# Editing a nanobody against SinR

The target is the putative transcriptional regulator SinR from Clostridiaceae.

Target sequence: MFNKEKIIKLLSEKGWSAYKLCKKANIPQSTVSDILTGKRKNPTAETLAKIADALGVSVNEFFDNEDIPTEEKSIEKLNKTIKENKIETIAAHFEGEDFTDEDIEDIENFIRFILSKKKK

Starting nanobody, numbered sequentially along the chain: QVQLQESGGGLVQAGGSLRLSCAASGSVRIIVTADWDRQAPGKQRELVATIDGEDDTDYADSVKGRFTISRDNAKNTVYLQMNSLKPEDTAVYYCNALIRDTRGLPGIYWGQGTQVTVSS

The predicted pose of the binder on its target:
Amino acid sequence: MFNKEKIIKLLSEKGWSAYKLCKKANIPQSTVSDILTGKRKNPTAETLAKIADALGVSVNEFFDNEDIPTEEKSIEKLNKTIKENKIETIAAHFEGEDFTDEDIEDIENFIRFILSKKKK
Amino acid sequence: QVQLQESGGGLVQAGGSLRLSCAASGSVRIIVTADWDRQAPGKQRELVATIDGEDDTDYADSVKGRFTISRDNAKNTVYLQMNSLKPEDTAVYYCNALIRDTRGLPGIYWGQGTQVTVSS
């Protein structure tokens, strides 16, 4: 289920206003307002993809996990983390392995942790 | 809980000035970001001014040099100083703000709007 509070939390962390989100995501101001107020409970996939790209996250981070098939969600999230952090070489070394959802989540968290140290 | 209330609107002659206030009340710890928007009859809502978490400001081209946004967290209030007003500035002005409440939880809030009418 889409959860607008996840977007609001990211805006707070970045110090972005609703307007800055509009400009970075290239979406209408009324659309951002409707999403953030809860008037638009089911934004289109295109709109959410634009917001996710602007915020530097996967669109899956805007949903409660029970609404997305676990395997597809895990793979999509890992791919986004890899692309956002430009670690394609490492991903190639893991190609062909059978990963459980738990394994993918562990890899994703480890990558985020390591990269959070570097971006400081 | 947090509420925003705009004030300071009214009728003014062209060339005059108004100062709008957007006061946050309730469990407010800090205003992180704020936007002023406006909507004239039959027109889409448009940004007027924004201030982000690092005090960077931006303005619509139509108001640059005439309008100034500011934030006073000691008073939990955001201001819009409007100088050299023109008839085309006639609109309902809305504020929104990203606010951390006294528990540190982020939220985004909208006011109900205040009418500004600029006569020839």

Every structure and binding outcome described here is a computational prediction, not a measurement.

## Round 1: P106R

The P106R variant shows greatly reduced predicted binding. In the parent, the best design so far, P106 of CDR3 rests against target S12. With arginine, no reliable pose emerges. Losing proline's rigidity could be responsible, as could adding a long, charged side chain.

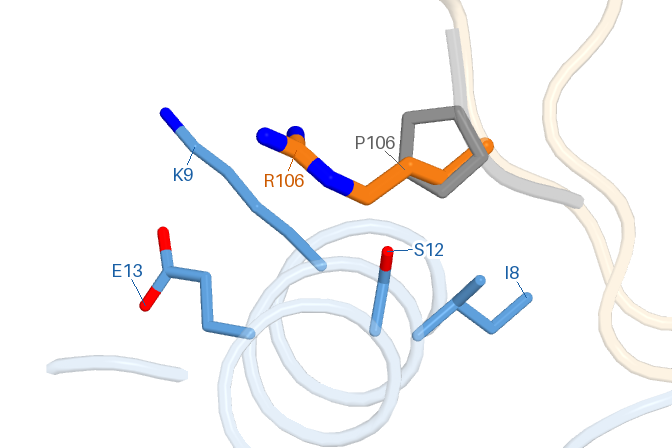
P106R laid onto the parent's pose near target I8, K9, S12 and E13, with the old side chain gray, the new one orange and target residues blue. Here and below, any dashes link polar atoms that lie close in one sampled model; only those that persist from model to model count as bonds in the text.

## Round 2: D35L

D35L leaves the nanobody a much weaker predicted binder. D35 in CDR1 hydrogen-bonds to target S17 and the backbone of Y19, and also lies against Y19. Leucine's side chain cannot make those bonds, which may explain why the binder's placement becomes uncertain.

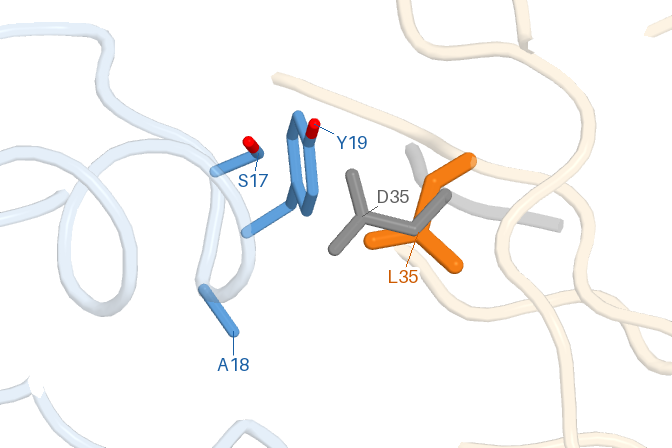
D35L beside target S17, A18 and Y19.

## Round 3: L98Y

Predicted affinity with L98Y falls far below the parent's. L98 in CDR3 nestles against target L11 and S12, whereas the tyrosine variant has no dependable pose. Tyrosine adds both a ring and a hydroxyl, and this round cannot separate their effects.

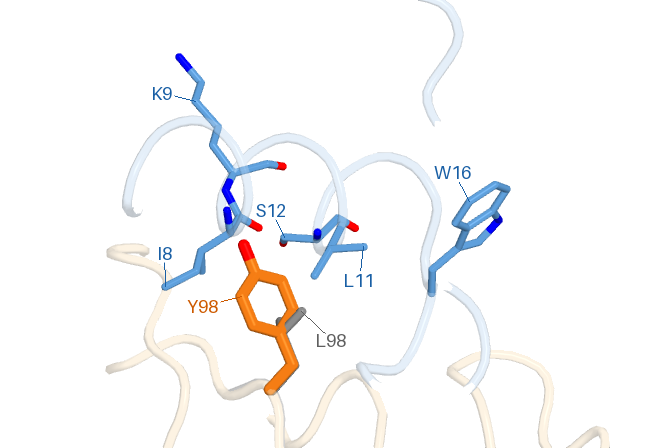
L98Y laid onto the parent's pose near target I8, K9, L11, S12 and W16.

## Round 4: T33S

Bearing T33S, the binder is predicted to bind much more strongly. T33 in CDR1 lies against target G15, W16 and S17. Serine stays against S17 and hydrogen-bonds to the backbone of W16 and S17, so dropping threonine's methyl probably lets the hydroxyl settle closer. Binder V32 also gains contact with target G15, and binder P106 with target K9. This variant becomes the parent.

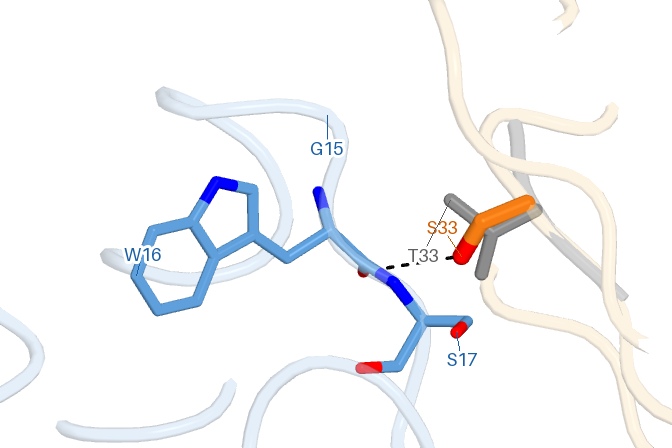
T33S beside target G15, W16 and S17.

## Round 5: A34L

The A34L variant shows reduced predicted binding. A34 in CDR1 only grazes target S17, and leucine makes no consistent target contact. The contacts explain little, though the extra bulk might disturb the neighboring S33 and D35 of the binder.

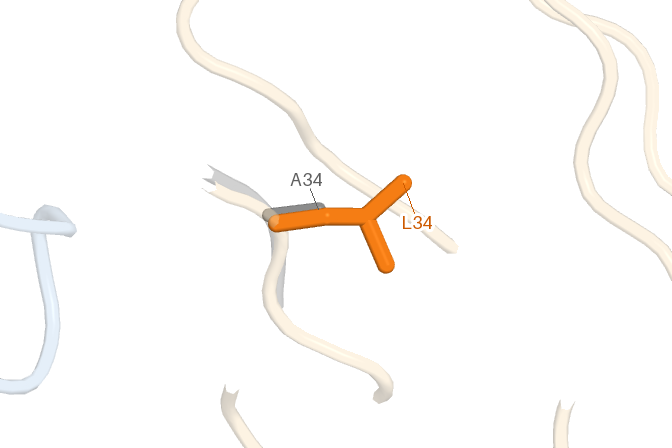
A34L, with no target residue close enough to draw.

## Round 6: T50M and D58E

Together, T50M and D58E make the nanobody a stronger predicted binder. Both sit in CDR2. T50 hydrogen-bonds to target S17 and touches Y19; methionine gives up the bond but lies against both residues. D58 merely brushes target Y19, while the longer glutamate reaches K23 and forms a salt bridge.

Binder D35 also gains a hydrogen bond to the backbone of target A18, and binder W110 picks up contact with target S33. Neither edit can be credited alone, and both carry forward.

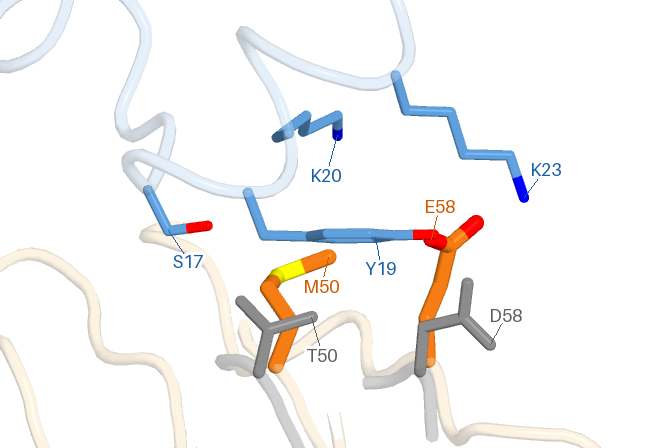
T50M and D58E near target S17, Y19, K20 and K23.

## Round 7: P106Y

With P106Y, computed affinity declines sharply from the parent's. The proline now touches target I8, K9 and S12, and tyrosine leaves the pose unresolved. Two chemically different replacements have fared alike, suggesting that proline's compactness or its hold on the loop's shape matters.

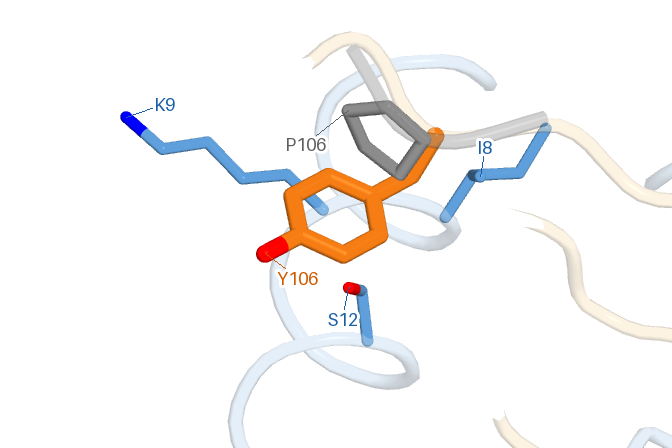
P106Y laid onto the parent's pose near target I8, K9 and S12.

## Round 8: V32L and S33V

Carrying V32L and S33V, the binder is expected to bind far less strongly. In the parent's CDR1, V32 touches target G15 and S33 bonds to the backbone of target W16 and S17. The variant has no trustworthy pose. Removing serine's hydroxyl is a plausible cause, but the larger leucine may contribute too.

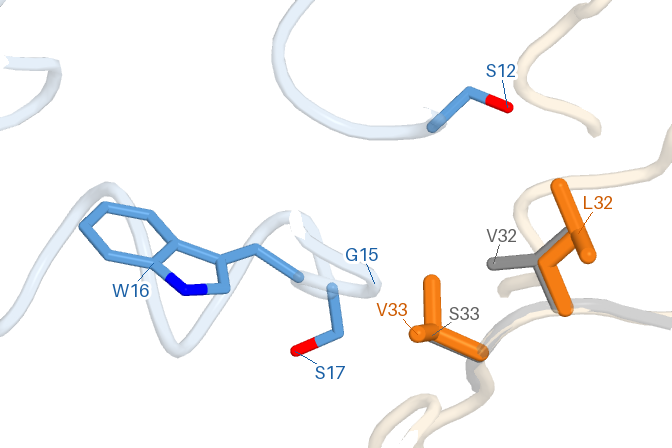
V32L and S33V laid onto the parent's pose near target S12, G15, W16 and S17.

## Round 9: E58Y and N96K

The variant with E58Y and N96K shows much poorer predicted binding. Binder E58 pairs with target K23, and N96 in CDR3 skims target A18. After the edits, the complex cannot be modelled with confidence. Either losing the salt bridge or adding a positive charge near a lysine-rich surface could be to blame.

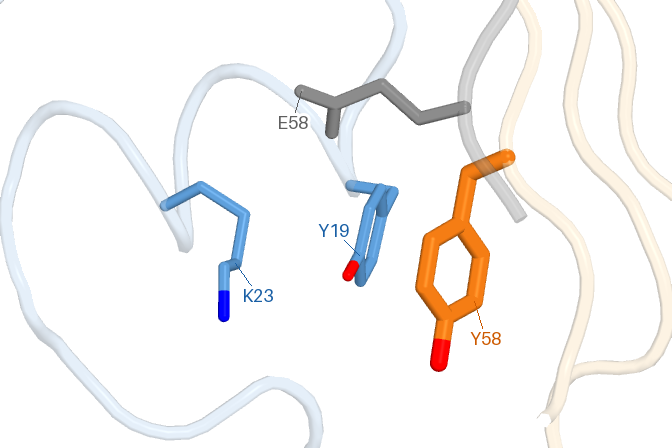
E58Y beside target Y19 and K23.

## Round 10: D35V

D35V leaves a far weaker binder in the prediction. Aspartate's hydrogen bonds to target S17 and the backbone of A18 and Y19 disappear, and valine only grazes S17 and Y19. Binder W110 also loses target S33 and L36. As with leucine, a hydrocarbon side chain seems unable to replace this polar anchor.

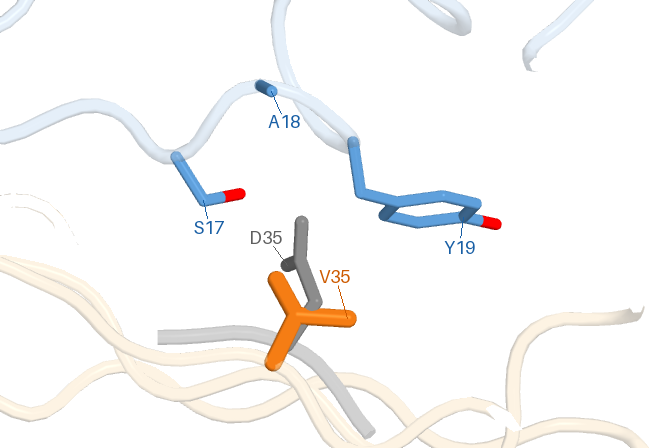
D35V beside target S17, A18 and Y19.

## Round 11: L98Q

Modelled affinity with L98Q drops below the parent's. Glutamine keeps leucine's contact with target S12 but loses L11, and binder P106 slips away from target I8. A polar amide is probably a poor partner for this hydrophobic patch.

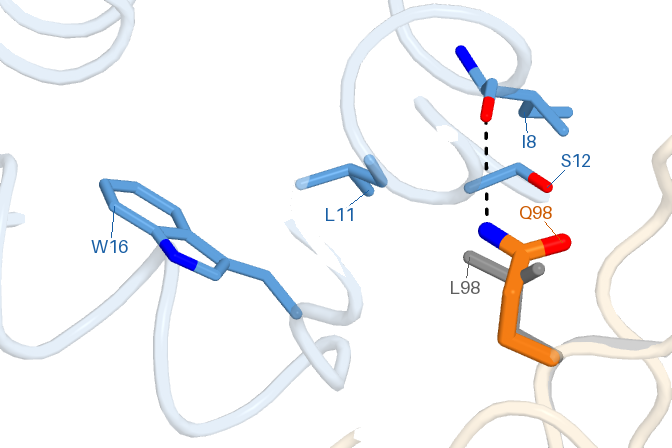
L98Q near target I8, L11, S12 and W16, with the parent laid onto the new pose.

## Round 12: I51F and L98N

With I51F and L98N, the binder is predicted to hold the target much less strongly. Position 51 in CDR2 scarcely reaches target S17 before or after. N98 keeps target S12 and bonds to the backbone of W16, but loses L11.

Elsewhere, binder E58 gains target Y19 and binder I108 trades target L36 for L11, while binder M50 and P106 lose target S17 and I8, respectively. The loss of L11 at position 98 echoes glutamine's, although I51F may share the blame. A new hydrogen bond does not guarantee a better design.

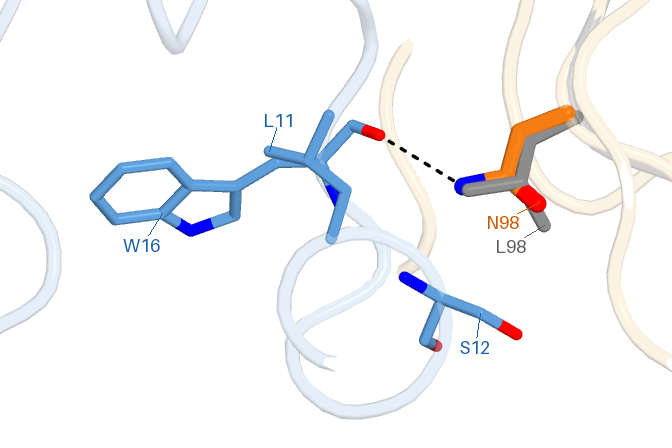
L98N near target L11, S12 and W16, with the parent laid onto the new pose.

## Round 13: L98F

The L98F variant shows improved predicted binding. Where leucine touches target L11 and S12, phenylalanine spreads across I8, L11, S17 and A18. This broader nonpolar contact apparently outweighs binder P106 losing target I8 and S12, and binder W110 losing target S33.

The contrast with L98Y suggests that the site accepts a ring but not its hydroxyl, though tyrosine was tried in an earlier parent. L98F carries forward.

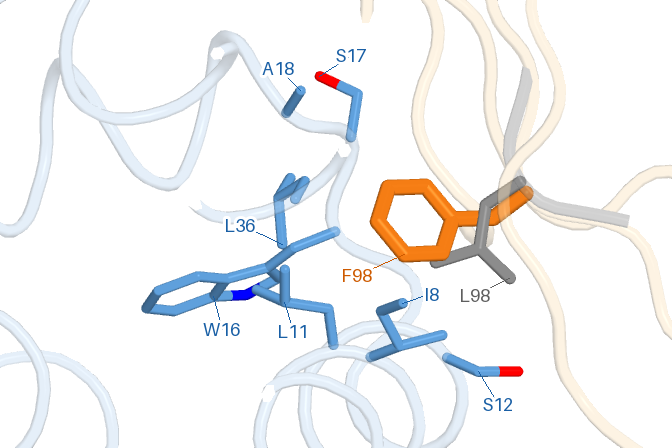
L98F among target I8, L11, S12, W16, S17, A18 and L36.

## Round 14: A34K

A34K makes the nanobody a much weaker predicted binder. Alanine has only marginal contact with target S17, yet lysine yields no reliable pose. Taken with A34L, this suggests that the binder's own structure needs a small residue here.

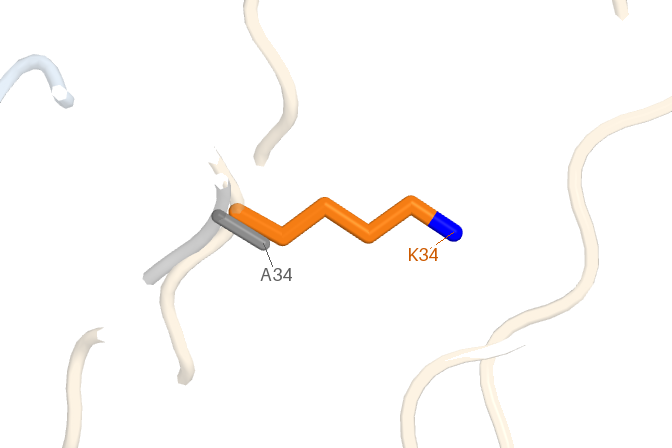
A34K laid onto the parent's pose, with no target residue close enough to draw.

## Round 15: V32Y

Computed affinity with V32Y is far below the parent's. Binder V32 sits against target G15, and with tyrosine the placement becomes uncertain. The ring may be too large for this close approach, which would also fit the result with leucine in round 8.

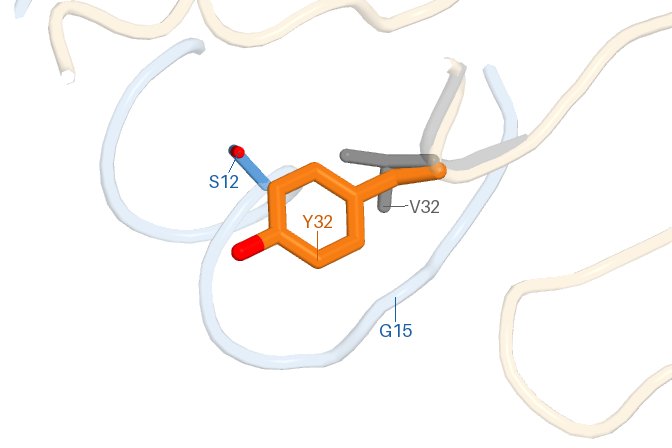
V32Y laid onto the parent's pose near target S12 and G15.

## Round 16: E58R

Bearing E58R, the binder is predicted to bind less strongly. In this parent, E58 only brushes target Y19 and K23, without the earlier salt bridge. Arginine retains just the faint Y19 contact. Repulsion from K23 is plausible, but such light contacts do not settle the cause.

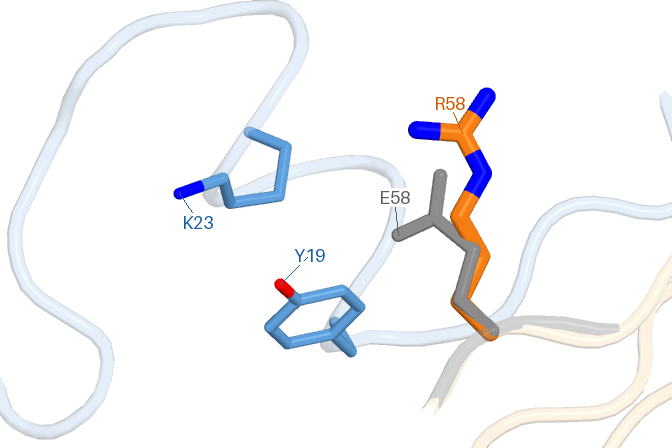
E58R beside target Y19 and K23.

## What this target wants from a binder

The best design comes from round 13 and combines T33S, T50M, D58E and L98F. Its interface is modelled with confidence, and its predicted binding is far better than the starting nanobody's.

Final sequence: QVQLQESGGGLVQAGGSLRLSCAASGSVRIIVSADWDRQAPGKQRELVAMIDGEDDTEYADSVKGRFTISRDNAKNTVYLQMNSLKPEDTAVYYCNAFIRDTRGLPGIYWGQGTQVTVSS

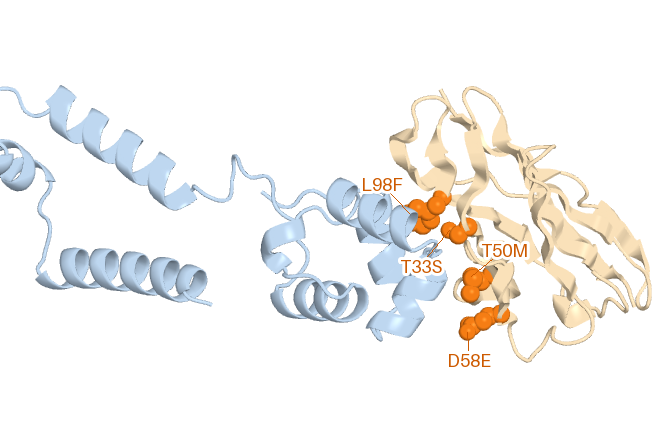
The final complex, with the target pale blue, the binder pale orange and side chains that differ from the start as orange spheres.

The predictions favor small polar side chains facing target W16 through Y19: serine at binder position 33 and aspartate at 35, both bonding to the target's backbone. They favor a nonpolar residue at 98, with phenylalanine the best tried, covering target I8, L11, S17 and A18. Methionine at 50 and glutamate at 58 are favored as a pair, though the salt bridge to target K23 does not persist.

Unedited binder residues complete the modelled interface. D37, G53 and R100 hydrogen-bond to target Q29, G15 and S12, respectively, and D52 forms a salt bridge with target K20. Binder L47 rests on target Y19, I108 on I8 and L36, and W110 on L36 and T37.

On the binder, the predictions favor keeping V32, A34 and P106 over the larger residues tried. They argue against hydrophobic replacements at 35, polar groups at 98 and a positive charge at 58.